The target is a coiled coil domain-containing protein from Marinilabiliaceae.

Target sequence: MKNKDAYIEKFEAQIKELQADIDKLDAKAKQSEADMKIKYQDELEQLRGKRDQLKGRLTEIKNASDDAWEELKSGAEKAFDDLKNSWKTAMDKFNKE

Starting nanobody, numbered sequentially along the chain: QVQLVESGGGLVQAGDSLRLSCAASGLTFDLYDMGWFRQAPGREREFVASISSSGRTSYGTDSVKGRFAISRDNAKNTMYLQMNSLKPEDTAVYYCAADPVFIHESNAYYWGQGTQVTVSS

Predicted structure:
């Protein structure tokens, strides 16, 4: 219980930090011209997909037995890296505007 | 900066319906899981319902699931709780909640101030 829960909480904290940055960027984008809003909607859809993949991996860890969950770590870490990369891509597109 | 503002509460009779609304600001609503909790006087806050960013729903008890329906309108940054066939035991303050990852049955990251629902017999 304890190591698995702590592992999940670590990712929750990291996602919350990233989400705070996304919220700030989205607020700026909402004051932008229509073509820029469309670009952010596309990026938000991609981010939602990556977030859902990570949440799925964390759910698998939550549901796994205490003996089996450590084998699932690499999938969750890969999903988090994908989310971070998608976030960096979105930031780069916003900063070019 | 994040604000969750509930509305739609009030005093109703047993058997009546109410729809609660939660207007959210200061967050990218599409990416948040949303939920409703309630707290009656002298009791612990309890989970009522949640709806994920992708639209998957969960309910706290079978009695709530048969009578309550959670929904969201991402275009309006608003979540709803349709409450049908209300009973006196539904009397509580209802809280809107949001979390960027999971709504847990006991907790969430952001909270509204609550709206009172009172059901008289």

All structures and binding effects described here are computed predictions, not experimental findings.

## Round 1

The affinity of the Thr28→Ala, Ser106→Thr and Tyr109→Gln variant was estimated to be higher than the starting design's. In CDR1, Ala28 lost threonine's side-chain hydrogen bonds to target Asp23 and Asp26 but kept a backbone bond to Asp23. In CDR3, Gln109 lay against target Lys16 as tyrosine had, and position 106 made no lasting contact. These contacts did not explain the gain. All three substitutions were carried forward.

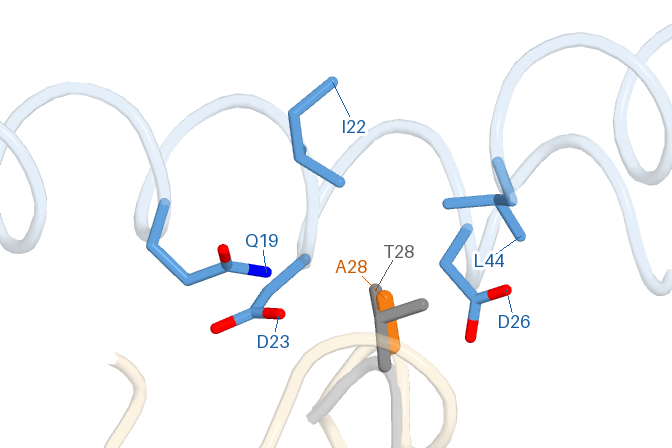
Thr28→Ala, with the old side chain gray, the new one orange, and target residues including Asp23 and Asp26 blue. Dashes in these pictures mark polar contacts in a single prediction; the text goes by what most predictions agree on, which may be fewer bonds.

## Round 2

When Leu31→Ala, Ser54→Arg and Phe102→Ser were introduced into the best design so far, predicted binding was greatly weakened. Ala31 lost leucine's packing against target Gln19 and Arg48. Phe102 had rested on target Glu12, Lys55 and Leu58, whereas serine only grazed Glu12. Position 54, in CDR2, stayed unengaged. Removing two large nonpolar side chains probably caused the loss.

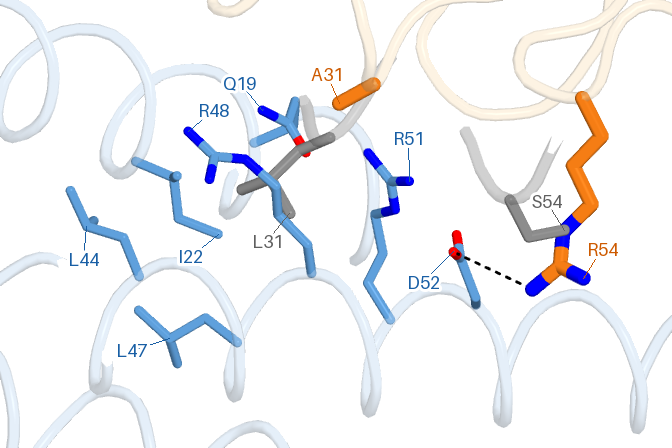
Leu31→Ala and Ser54→Arg, with target Gln19, Arg48, Arg51 and Asp52.

## Round 3

The binder was modified through Tyr32→Met and Asp33→Glu in CDR1, and its computed affinity fell sharply. Tyr32 had touched target Gln19 and hydrogen-bonded to Asp23, while binder Asp33 formed a salt bridge with target Lys55. The variant could not be placed reliably, so the missing hydroxyl and the longer acid were only possible causes.

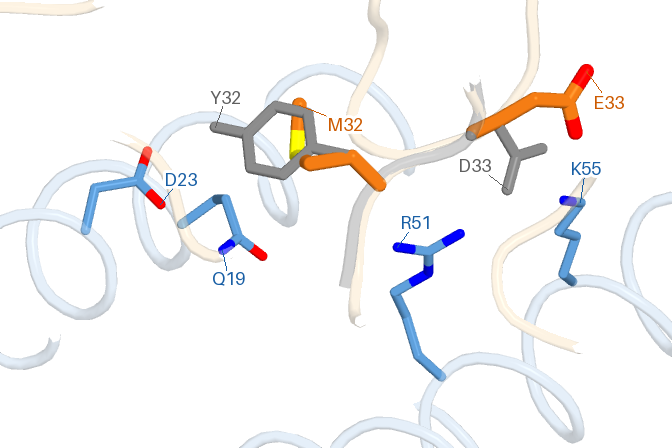
Tyr32→Met and Asp33→Glu overlaid on the earlier pose, with target Asp23 and Lys55.

## Round 4

The Pro100→Gln and Val101→Asn variant was predicted to bind far less tightly than the best design so far. The original CDR3 pair had covered target Glu12, Ile15, Lys16 and Gln19, with backbone hydrogen bonds to Arg51 and Lys55. No dependable binding mode emerged. Polar, more flexible replacements may have disrupted both packing and loop shape.

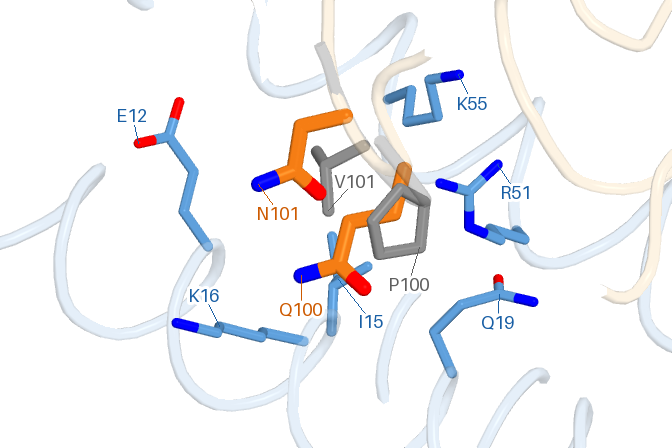
Pro100→Gln and Val101→Asn, with target Ile15, Lys16, Arg51 and Lys55.

## Round 5

With Ala28→Lys and Phe102→His, affinity was estimated to be much lower than that of the best design so far. The new contacts were uncertain. Histidine may have been too polar to replace phenylalanine against target Leu58, but the lysine, replacing an alanine beside target Asp26, could also have been responsible.

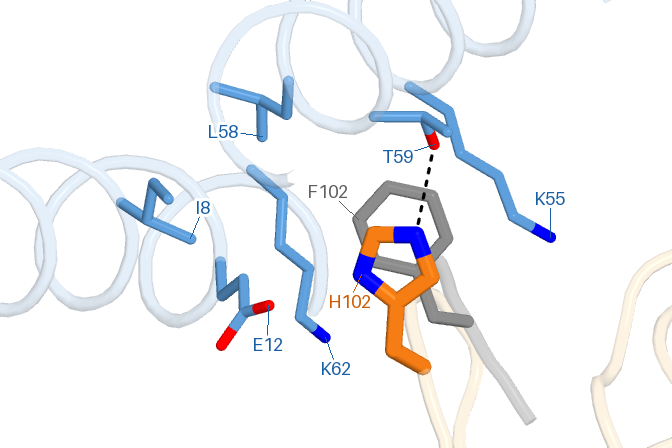
Phe102→His, with target Glu12, Lys55, Leu58 and Lys62.

## Round 6

When Ala28→Lys and Ser54→Asn were introduced, modelled binding was severely weakened. Lys28 kept alanine's contacts and added a salt bridge to target Asp26, while position 54 still had no steady partner. However, the binder shifted, and its Tyr32 lost packing against target Asp23. The long lysine may have disturbed the fit despite its complementary charge.

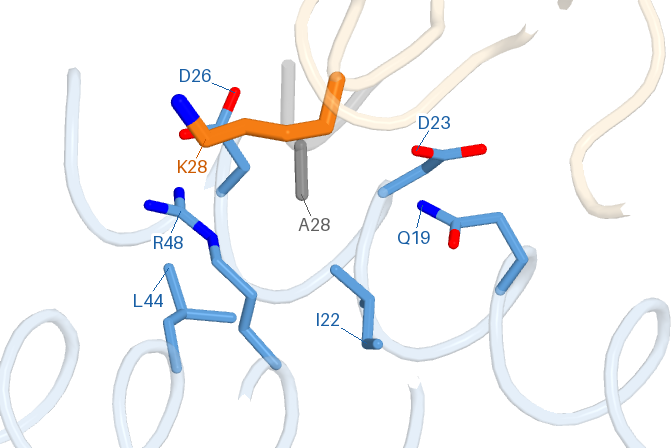
Ala28→Lys, with target Asp23, Asp26 and Leu44.

## Round 7

Gly26→Glu and Pro100→Lys were applied to the binder, and its predicted affinity dropped steeply. Gly26, in CDR1, had only brushed target Asp23, and the variant had no trustworthy placement. Repulsion was plausible at both sites: glutamate near target Asp23, and lysine near target Lys16 and Arg51.

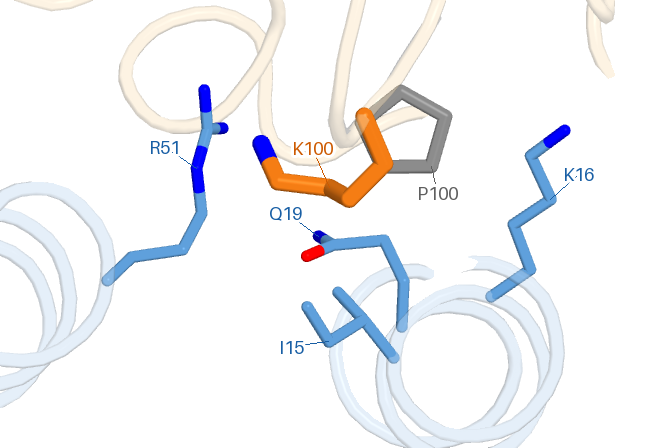
Pro100→Lys overlaid on the earlier pose, with target Lys16, Gln19 and Arg51.

## Round 8

The complex with the Leu27→Arg and Ser54→Asp variant was computed to be far weaker than that with the best design so far. Leu27 had only skimmed target Asp23, Asp26 and Lys30, and binder Ser54 had no stable contact. The variant's position was uncertain, and these sparse contacts did not explain the loss.

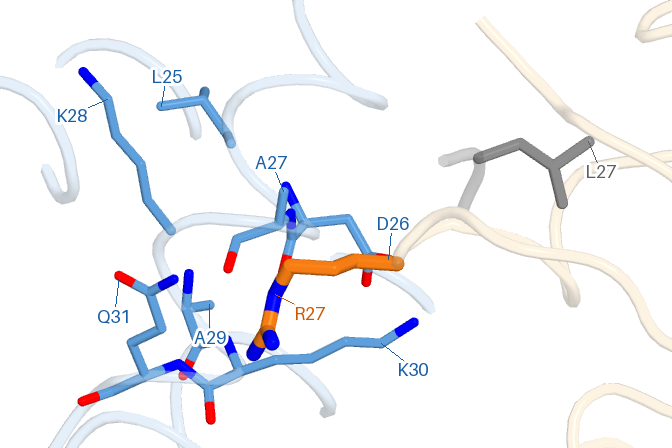
Leu27→Arg overlaid on the earlier pose, with target Asp26 and Lys30.

## Round 9

The affinity of the Ala28→Thr, His104→Gly and Gln109→Asp variant was estimated to be lower than that of the best design so far. Thr28 regained a hydrogen bond to target Asp23 and reached Ile22 and Leu44, while binder Asp109 added a salt bridge to target Lys16. In CDR3, Gly104 lost histidine's hydrogen bond to target Glu12, one possible cost among these apparent gains.

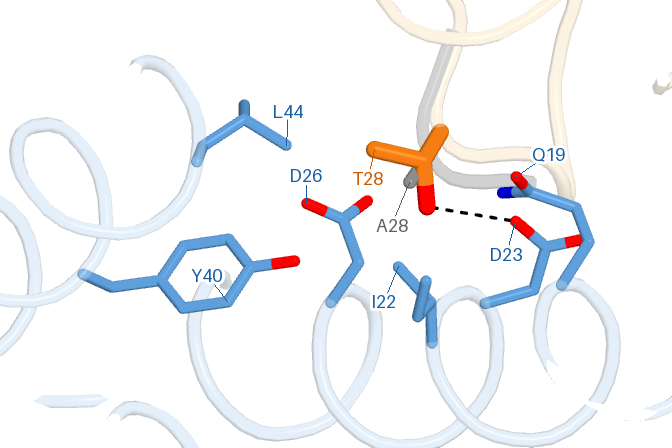
Ala28→Thr, with target Ile22, Asp23, Asp26 and Leu44.

## Round 10

When Asp99→Thr and Pro100→Glu were introduced into CDR3, predicted binding became much weaker. Asp99 had formed a salt bridge with target Lys16, which the proline also touched. No reliable complex was obtained, but rounds 4 and 7 had also removed the proline, making it the stronger suspect.

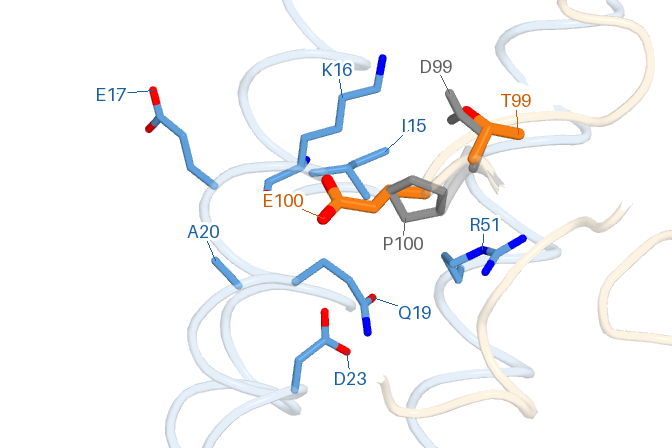
Asp99→Thr and Pro100→Glu overlaid on the earlier pose, with target Lys16, Gln19 and Arg51.

## Round 11

The binder was altered through Asp30→Tyr and Asp33→Gln, and its modelled affinity fell a long way. These CDR1 aspartates had paired with target Arg48 and Lys55, respectively. The new arrangement was uncertain, but removing two negative charges probably reduced attraction to this basic stretch of helix.

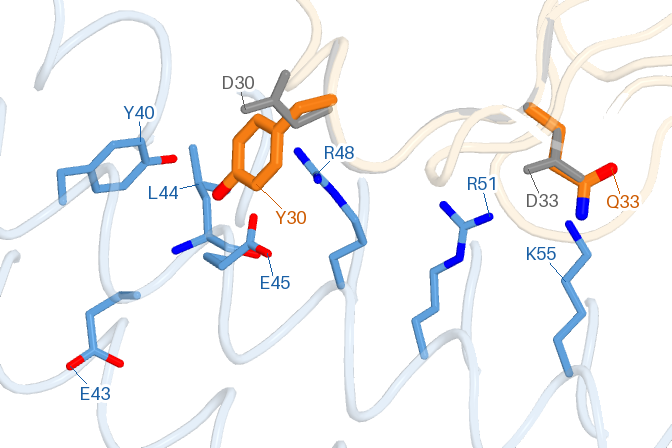
Asp30→Tyr and Asp33→Gln overlaid on the earlier pose, with target Arg48, Arg51 and Lys55.

## Round 12

The Ala28→Thr and Gln109→Asp variant was expected to bind less tightly than the best design so far, still that of round 1. Thr28 again added a hydrogen bond to target Asp23, and binder Asp109 a salt bridge to target Lys16. This pair from round 9 therefore lost ground even with binder His104 intact, for reasons the contacts did not reveal.

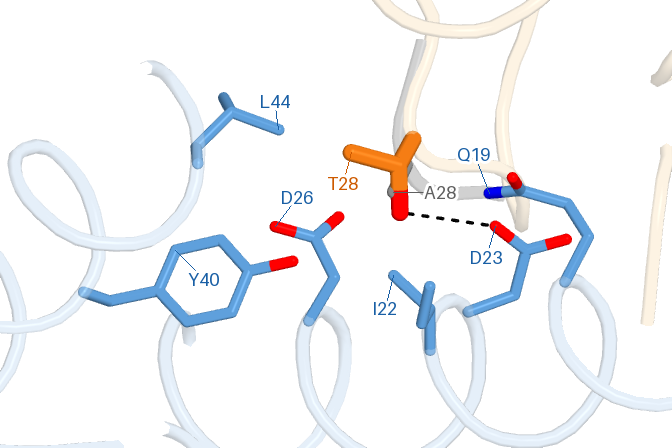
Ala28→Thr, with target Asp23, Asp26 and Leu44.

## Round 13

With Leu31→Phe and Gln109→Asp, affinity was estimated to be higher than that of the best design so far. Phe31 kept leucine's contacts and extended its packing to target Ile22, Leu44, Leu47 and Arg51. Binder Asp109 paired with target Lys16, while binder Asp30 lost its salt bridge to target Arg48. Since Asp109 had also appeared in two weaker variants, the ring's coverage of a largely nonpolar patch was the likelier benefit, though it was not tested alone. Both substitutions were kept.

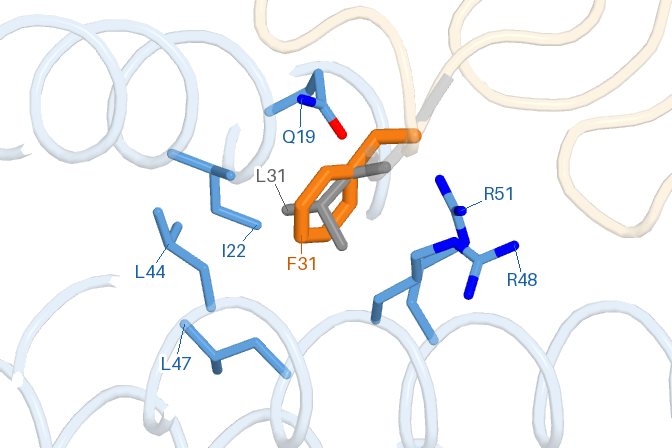
Leu31→Phe, with target Ile22, Leu44, Leu47 and Arg51.

## Round 14

When Asp30→Tyr and Pro100→His were introduced into this new best design, computed binding was weakened. Tyr30 leaned on target Arg48, which aspartate had only grazed. His100 kept proline's contacts, reached target Ile15 and hydrogen-bonded to the target backbone at Glu12. However, binder Asp99, Val101 and Asp109 each lost an interaction with target Lys16, which may have outweighed those additions.

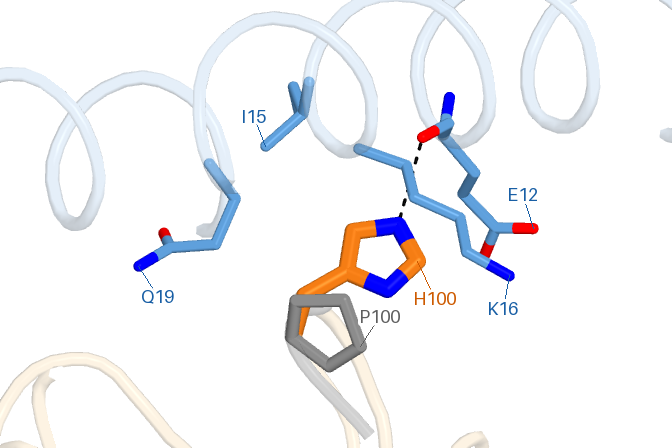
Pro100→His, with target Glu12, Ile15, Lys16 and Gln19.

## Round 15

The binder was modified through Asp99→Thr and His104→Glu, and its predicted affinity rose. Thr99 gave up the salt bridge to target Lys16, perhaps affordably because binder Asp109 also supplied one. Glu104 exchanged a hydrogen bond to target Glu12 for a salt bridge with target Lys62, which may have offset lying near Glu12's like charge. Both substitutions were carried forward, their separate effects unknown.

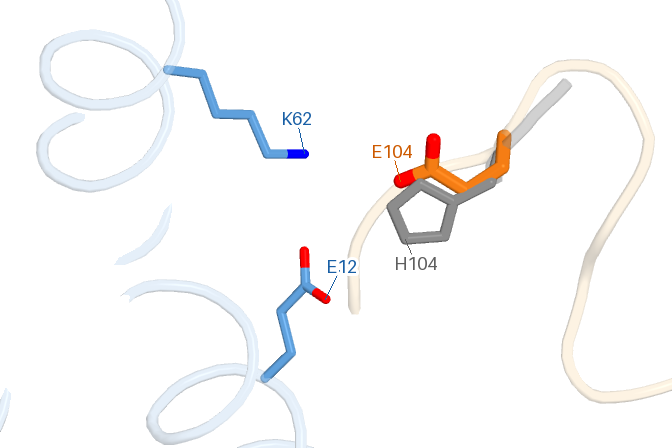
His104→Glu, with target Glu12 and Lys62.

## Round 16

The Asp30→Ser, Phe31→Leu and Pro100→Gly variant was predicted to bind far less tightly than the best design so far. Ser30 gained a backbone hydrogen bond to target Arg48, but binder Leu31 lost the ring's packing against target Ile22 and Arg51. Gly100 retained only the backbone bond to target Arg51. Reduced packing and a looser CDR3 were plausible causes.

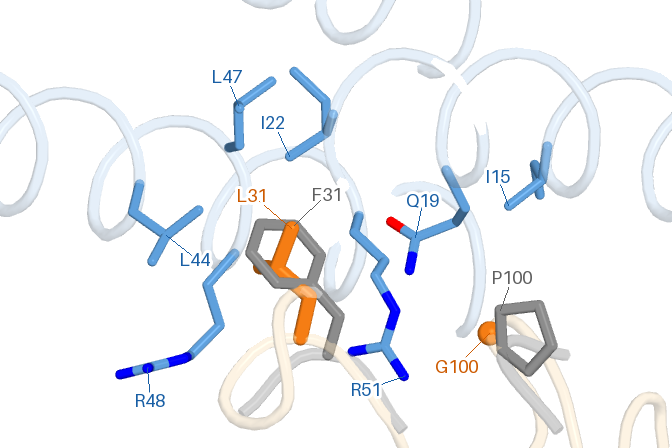
Phe31→Leu and Pro100→Gly, with target Gln19, Ile22, Leu47 and Arg51.

## The resulting design

The best design overall came from round 15 and was predicted to bind far better than the start, with a confidently modelled interface. It carried Thr28→Ala, Leu31→Phe, Asp99→Thr, His104→Glu, Ser106→Thr and Tyr109→Asp.

Final sequence: QVQLVESGGGLVQAGDSLRLSCAASGLAFDFYDMGWFRQAPGREREFVASISSSGRTSYGTDSVKGRFAISRDNAKNTMYLQMNSLKPEDTAVYYCAATPVFIEETNADYWGQGTQVTVSS

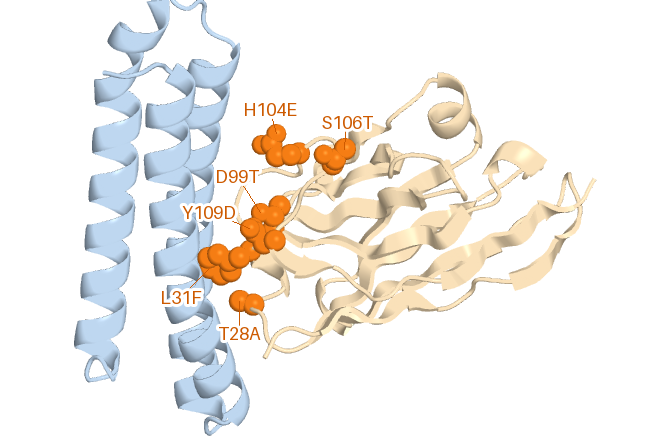
The final complex, with the target pale blue, the binder pale orange, and side chains differing from the start as orange spheres.

## What this target wants

The predictions favored nonpolar packing from CDR1 and CDR3 against the target's helices. Binder position 31 suited an aromatic ring reaching target Ile22, Leu44 and Leu47, while binder Pro100, Val101 and Phe102 covered the surface around target Ile15, Lys16 and Leu58.

Around this core, the favored design placed acids at binder positions 33, 104 and 109, facing target Lys55, Lys62 and Lys16, respectively. Binder Tyr32 hydrogen-bonded to target Asp23, and binder Ser53 to target Arg51 and Asp52. A small alanine sufficed at binder position 28.

The predictions argued against replacing binder Pro100, Tyr32 or Asp33, shrinking positions 31 or 102, or enlarging position 28, although these changes always came with others. An added hydrogen bond or salt bridge was no guarantee of better predicted binding.